The target was a GLPGLI family protein from Flavobacterium, or possibly one domain of it. Its site centered on an exposed strand edge, flanked by loops and a largely hydrophobic N-terminal helix.

Target sequence: MRKFLFLTILLVQYSFSQSQYEKNAQCIRTKNLSEKERLTHFPFSKAAQIKIISFKDKSDGTLGHDLMNYMNSIVIGKDTLASNLYDEITNLTPQQINQLTDIIFNYSHKKEPYAIAQAGCYMPRNAIFFLDDNNTIIAWLELCFGCDNYRTSDKKLTIGEYCDQKYDMLKSIFKEAKIQYGITITE

Starting binder, a 63-residue minibinder: PTIEEILKMKLVRKEGNIEVYQDEDGKLYIVLKDKNGNPQIVIIPLKGKIEDIIEFLKPFVKQ

Structure prediction before any mutation:
């Protein structure tokens, strides 16, 4: 009797705490950095073009590892994009770059959560490339939308502060740019 | 960081299928593994105390 009552009270209290966590972790605008200010940060300050891609596994190895191995092989500041490697590739428009930087710099959580939970996987299918005036890769951002995780070529490049919808907001840019693989199709 | 990057960090605590990894800056990553040793969930403490998080997780991993 008393043990069941204590367990019930603990479960109810935990349920309320979980509901408050969800409200606190929702993505909201917490900063108002202007488009010009956002573009002063690396790699946006040096990028002449920003391209997004999709990438299917080329071998029957571990899912997503072919993209990871390719990205690891890139010599930053020297290599250009491969000519026949990506399944889909497109330029971001100035408006899409504005959306990307707004997501990174201006969106965060309402209140810092006690902890973040992530899937214990990483199987990336998508990436963002930052190119200079010489068409040279100066940075990249690799994304796993199935696992809600990412890697970058440089510690200065992040997707900004955590909030629950951050990856959904990033995914919307890929969807609007008509990238399908890793976004609407996962084969 | 990715699960592969986390698993290369220093293992600083293990309690059955709950493993805690620490990066060079002292940040902690709690990995829940299934009975076969496969990572299922990563918990990244922000404000929560790691001891409280581990106690919460114990019923979900058979010790």

The binder's fourth strand paired with the target through backbone hydrogen bonds, from binder Gln40, Val42 and Ile44 to target Gly120, Gln118 and Ile116. The following loop gripped target Tyr114, while the binder's N-terminus lay against target Tyr122 and Arg151. All structures and outcomes here were computed, with no affinity measurements behind them. Each mutant was made from, and compared with, the best design so far, called the template.

## Mutant 1: positions 41, 47 and 48

With p.Ile41Val, p.Lys47Glu and p.Gly48Phe, predicted affinity fell sharply. In the template, strand residue Ile41 had only grazed the target, but loop residues Lys47 and Gly48 had both bonded to the backbone of target Tyr114. Glutamate might have relieved repulsion from target Lys111, yet it could also have repelled target Glu112. No reliable complex emerged to show what happened.

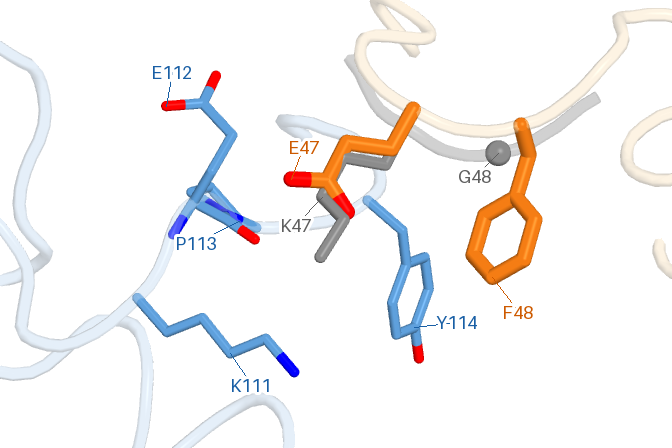
Binder edits p.Lys47Glu and p.Gly48Phe near target Lys111, Glu112 and Tyr114, with old side chains gray, new ones orange and target residues blue. Only one of the repeated predictions is pictured each time, with dashes for its possible hydrogen bonds; the text follows the consensus of the predictions, so the two can differ.

## Mutant 2: positions 1, 2 and 46

The combination of p.Pro1Leu, p.Thr2Asp and p.Leu46Phe greatly underperformed in silico. It altered both ends of the interface: Pro1 had hydrogen-bonded to target Asn149, Thr2 had rested on target Tyr122 and Arg151, and Leu46 had lain against target Glu112, Pro113 and Ile116. The mutant's placement was too uncertain to identify a cause.

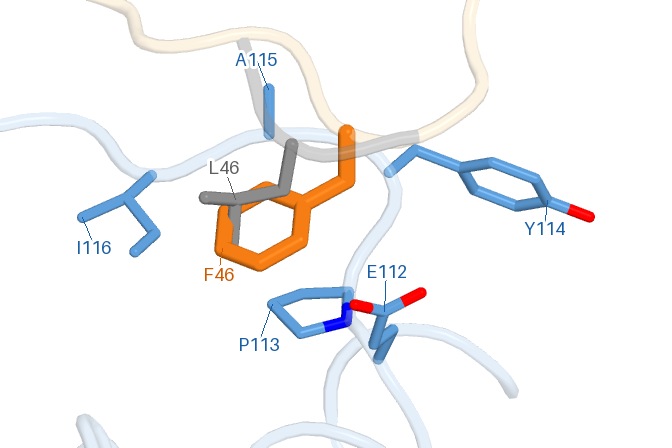
Binder edit p.Leu46Phe beside target Glu112, Pro113 and Ile116.

## Mutant 3: positions 40, 46 and 47

After p.Gln40His, p.Leu46Phe and p.Lys47Thr, the modelled interface deteriorated markedly. His40 kept its backbone bond and Phe46 touched more of the target, but the binder shifted. Thr47 and Gly48 no longer bonded to target Tyr114, and binder Phe56 left target Tyr14. The extra aromatic contact apparently could not offset the loosened loop.

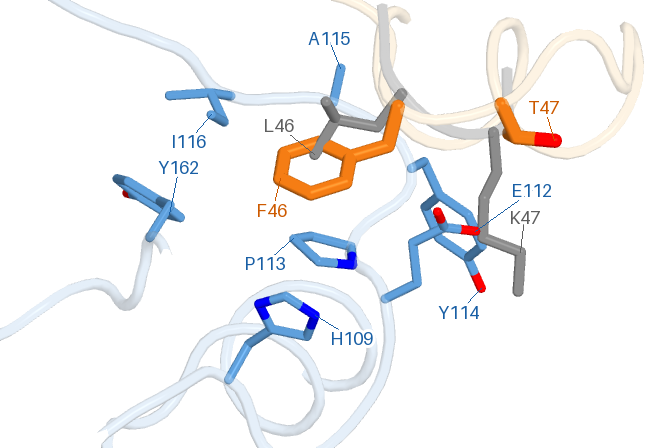
Binder edits p.Leu46Phe and p.Lys47Thr beside target residues Glu112 to Ile116.

## Mutant 4: positions 2 and 48

The mutant carrying p.Thr2Pro and p.Gly48Ala was predicted to bind more tightly and became the template. Pro2 preserved the packing against target Tyr122 and Arg151. Ala48 retained its backbone bond to target Tyr114 and now also packed against that residue. Both edits restrict backbone motion, so either may have helped hold a loop in its binding shape.

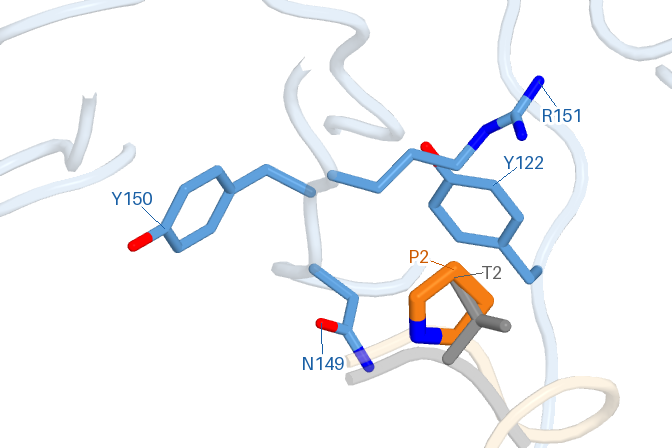
Binder edit p.Thr2Pro beside target Tyr122 and Arg151.

## Mutant 5: positions 2, 28 and 45

Together, p.Pro2Thr, p.Leu28Pro and p.Pro45Leu were computed to be strongly unfavorable. Thr2 kept proline's partners, position 28 stayed clear of the target, and position 45 still only brushed it. However, binder Lys47 and Ala48 lost their backbone bonds to target Tyr114. A proline within the third strand, or the removal of one just before the loop, may have distorted the binder.

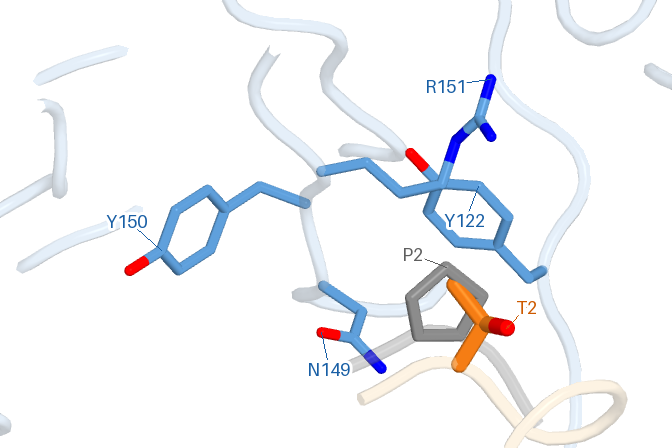
Binder edit p.Pro2Thr near target Tyr122, Asn149 and Arg151.

## Mutant 6: positions 6, 40 and 46

The edits p.Ile6Val, p.Gln40Glu and p.Leu46Gln improved the modelled interface, and all were carried forward. Val6, in the first helix, made no lasting target contact, and Glu40 maintained the bond to target Gly120. Gln46 kept leucine's partners and added packing on target Tyr114 and Ala115, while binder Lys47 gained a backbone bond to target Pro113. Flexible, polar glutamine may have suited this backbone-rich surface, although its contribution was not isolated.

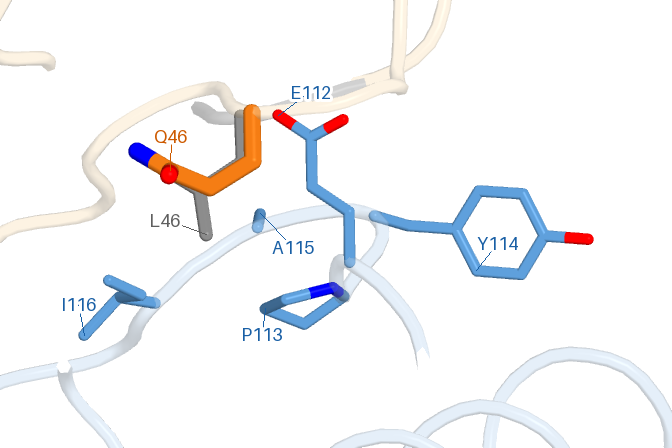
Binder edit p.Leu46Gln against target Pro113, Tyr114, Ala115 and Ile116.

## Mutant 7: positions 39, 44 and 47

With p.Pro39Leu, p.Ile44Val and p.Lys47Ala, the binder was predicted to bind far more weakly. Pro39 had rested on target Gly120, Ile44 had paired with target Ile116, and Lys47 had packed against target Glu112 and Tyr114. Alanine lacks the reach for such packing, but without a dependable model of the complex this remained conjecture.

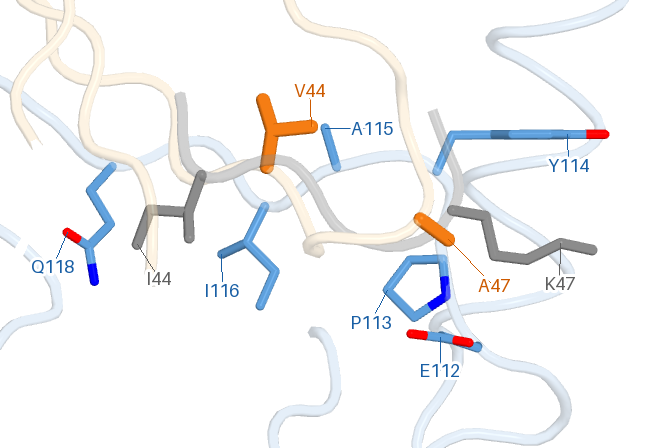
Binder edits p.Lys47Ala and p.Ile44Val, overlaid on the template's pose near target Glu112, Tyr114 and Ile116.

## Mutant 8: positions 18, 50 and 56

The mutant with p.Ile18Leu, p.Ile50Leu and p.Phe56Gln outperformed the template in silico and replaced it. Neither leucine touched the target consistently. In the second helix, Phe56 had packed on target Tyr14, whereas Gln56 lay against target Phe16 and Tyr114 and hydrogen-bonded to the latter. An amide can both stack on a ring and form hydrogen bonds, which plausibly outweighed the packing lost from binder Gln46 to target Glu112 and from binder Lys47 to target Tyr114.

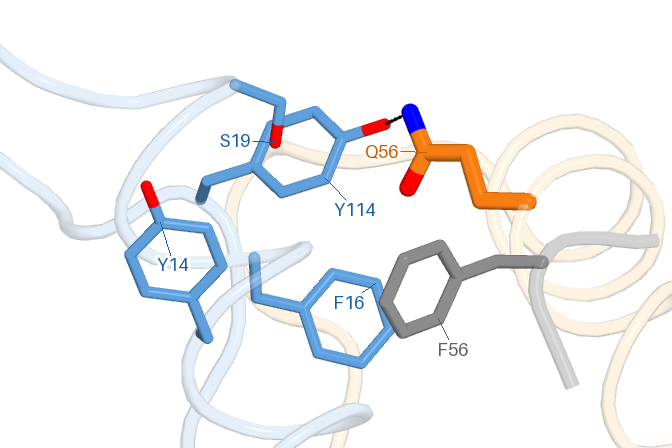
Binder edit p.Phe56Gln among target Tyr14, Phe16 and Tyr114.

## Mutant 9: positions 41, 42 and 47

Predicted affinity fell steeply with p.Ile41Val, p.Val42Trp and p.Lys47Val. Ile41 had by now come to pack on target Val12, a contact the shorter valine lost. Trp42 added packing on target Gln118 and a hydrogen bond to the backbone of target Ala119, and Val47 kept its backbone bonds. The contacts did not readily explain so large a decline.

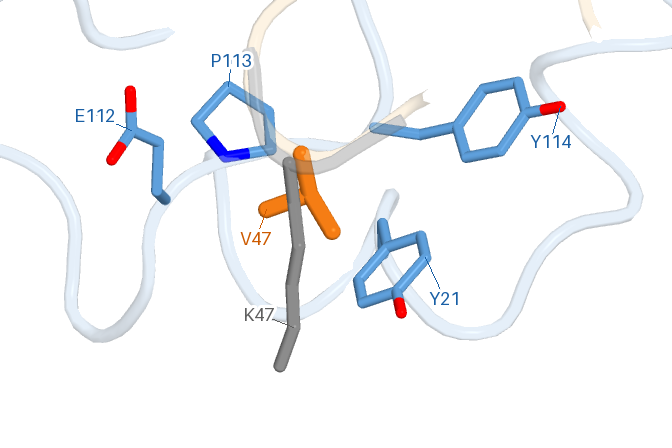
Binder edit p.Lys47Val beside target Glu112, Pro113 and Tyr114.

## Mutant 10: positions 39 and 40

The pair p.Pro39Asp and p.Glu40Trp was computed to be highly unfavorable. Trp40 exchanged packing on target Leu5 for target Leu7, Gln118 and Ala119, and the strand slipped: Asp39 took over the bond to target Gly120, and Ile41 replaced Val42 opposite target Gln118. Binder Ile3 also lost its packing. A new salt bridge from binder Glu5 to target Arg151 apparently did not compensate.

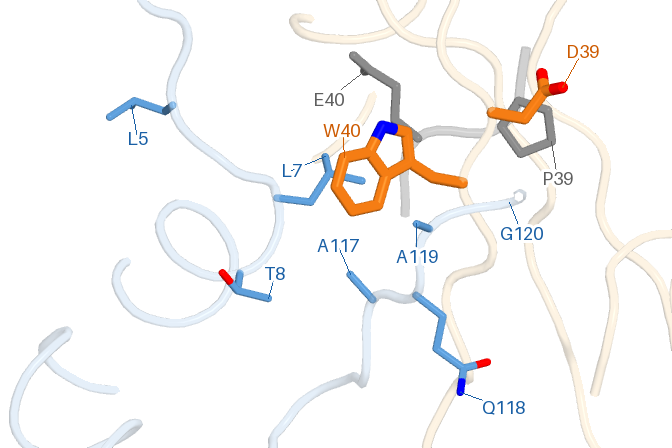
Binder edits p.Glu40Trp and p.Pro39Asp near target Leu5, Leu7, Gln118 and Gly120.

## Mutant 11: positions 2, 39 and 47

The mutant bearing p.Pro2Thr, p.Pro39Asp and p.Lys47Pro underperformed badly in silico. It could not be placed reliably on the target. Two prolines that had packed on the target were gone, while the new one lacked the backbone amide hydrogen, which may have broken the loop's bonding to target Pro113 and Tyr114.

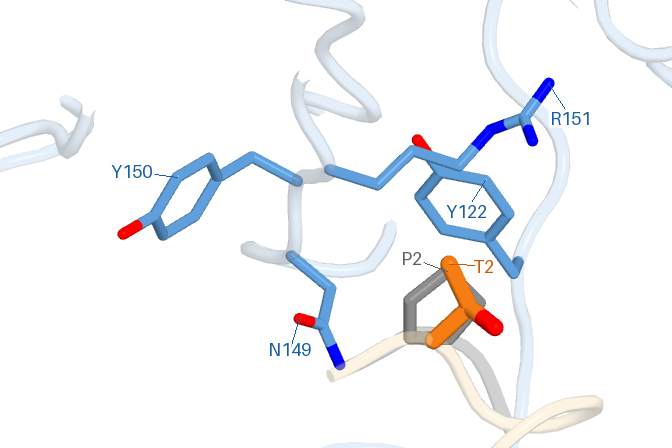
Binder edit p.Pro2Thr, overlaid on the template's pose near target Tyr122 and Arg151.

## Mutant 12: positions 2, 56 and 57

Under p.Pro2Met, p.Gln56Trp and p.Leu57Met, the modelled interface deteriorated severely. Met2 reached further, to target Asn149 and Tyr150, but its neighbors Pro1 and Ile3 lost their contacts. Trp56 packed on target Leu11, giving up target Phe16 and the hydrogen bond to target Tyr114. Met57 lost a faint contact with target Val12. The larger side chains seemed to gain new partners at the expense of established ones.

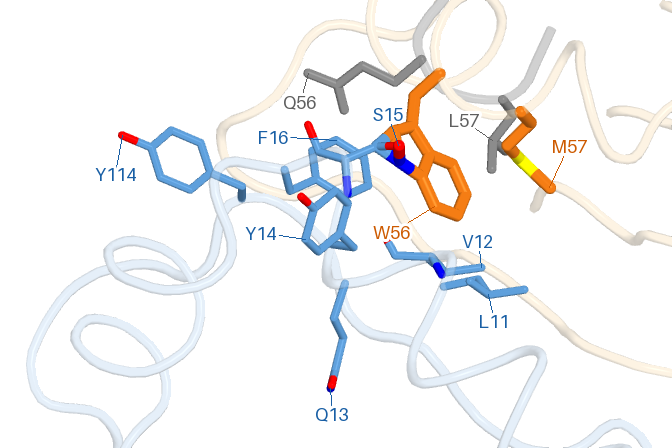
Binder edits p.Gln56Trp and p.Leu57Met near target Leu11, Val12, Phe16 and Tyr114.

## Mutant 13: positions 2 and 40

With p.Pro2Val and p.Glu40Trp, much weaker binding was predicted. Val2 touched target Tyr122 but no longer Arg151. Trp40 again lost the bond to target Gly120, and the binder moved, breaking the bonds from its Lys47 and Gln56 to target Pro113 and Tyr114, respectively. Both Trp40 mutants had shifted, suggesting that this position could not accommodate the large ring.

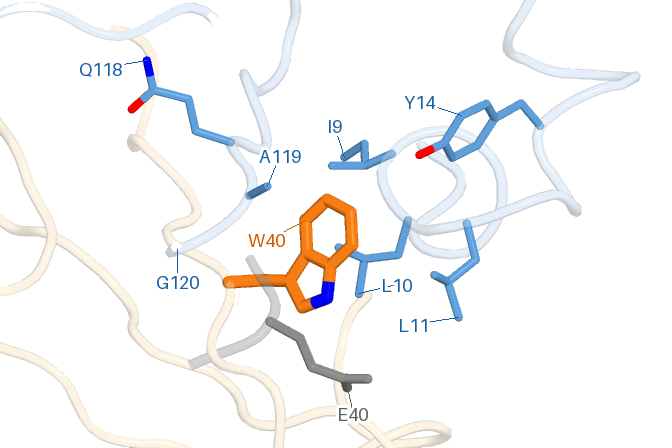
Binder edit p.Glu40Trp near target Gln118, Ala119 and Gly120, with the template overlaid on the new pose.

## Mutant 14: positions 3, 40 and 42

The edits p.Ile3Ala, p.Glu40Asp and p.Val42Ala left predicted affinity essentially unchanged, and the template was retained. Ala3 gave up isoleucine's packing on target Gly120 and Cys121, and Asp40 no longer reached target Leu5. Yet Asp40 and Ala42 kept their backbone bonds, and small gains appeared elsewhere, including binder Pro2 against target Asn149. Strand pairing seemed to matter more here than side-chain bulk.

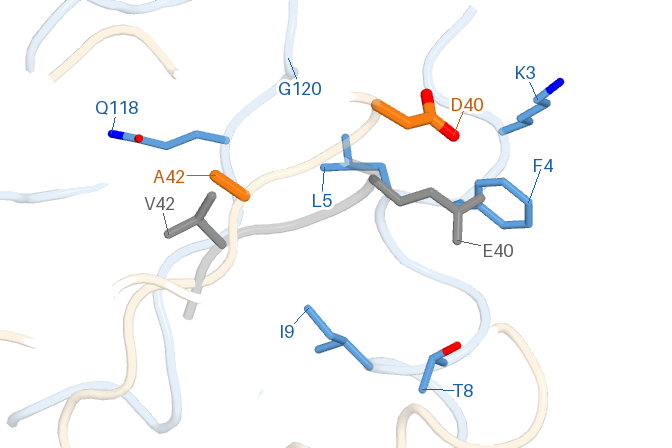
Binder edits p.Glu40Asp and p.Val42Ala near target Leu5, Gln118 and Gly120.

## Mutant 15: positions 2, 43 and 46

Predicted affinity fell a long way with p.Pro2Thr, p.Ile43Leu and p.Gln46Asn. In the template, Ile43 had packed on target Phe16, and Gln46 had spanned target Pro113, Ala115 and Ile116. Leucine favors strands less than isoleucine, and asparagine is shorter than glutamine, but no trustworthy pose was available to test either explanation.

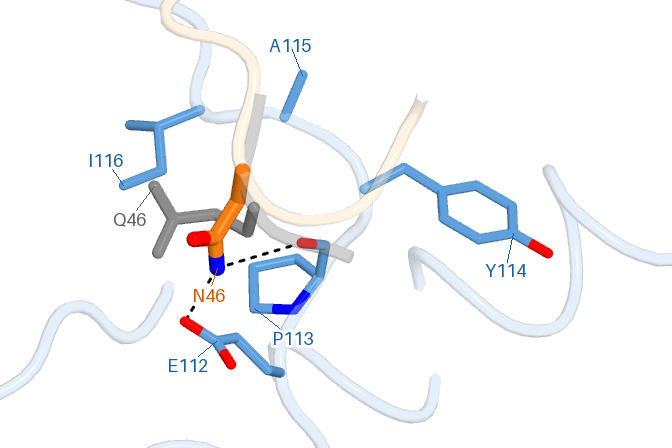
Binder edit p.Gln46Asn beside target Pro113, Ala115 and Ile116.

## The design and its target

Mutant 8 was the best design overall and was predicted to bind far more tightly than the starting binder, with a confidently modelled interface. It carried p.Thr2Pro, p.Ile6Val, p.Ile18Leu, p.Gln40Glu, p.Leu46Gln, p.Gly48Ala, p.Ile50Leu and p.Phe56Gln.

Final sequence: PPIEEVLKMKLVRKEGNLEVYQDEDGKLYIVLKDKNGNPEIVIIPQKAKLEDIIEQLKPFVKQ

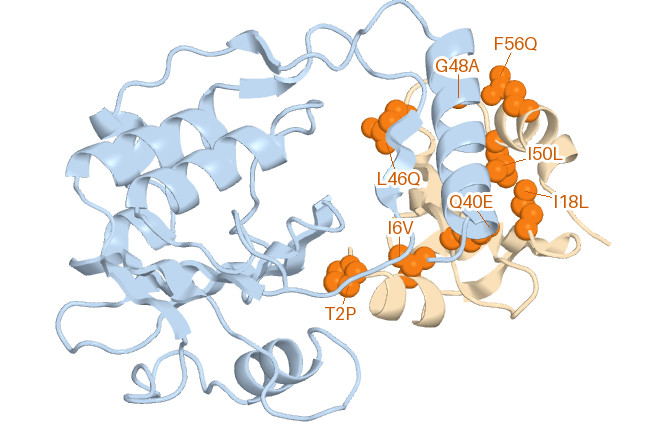
The final complex, with the target pale blue, the binder pale orange and side chains differing from the start shown as orange spheres.

Because edits always came in groups, individual preferences remained inferences. The predictions favored an unbroken strand pairing from binder positions 40, 42 and 44, with glutamate or aspartate at 40 and a small aliphatic side chain at 42. Binder Ile41, Ile43, Ile53 and Phe60 supplied hydrophobic cover for target Leu11, Val12 and Phe16. Around target Tyr114, the predictions favored binder Gln46, Lys47 and Ala48, with their backbone bonds intact, and a hydrogen-bonding glutamine at 56. Against target Tyr122 and Arg151, they favored a compact proline at binder position 2.

The predictions argued against tryptophan at binder positions 40, 42 or 56, phenylalanine at 46 or 48, and any tested replacement of Lys47 or Pro39. Above all, they disfavored edits that bought side-chain contact at the cost of the backbone bonds along the target's strand edge.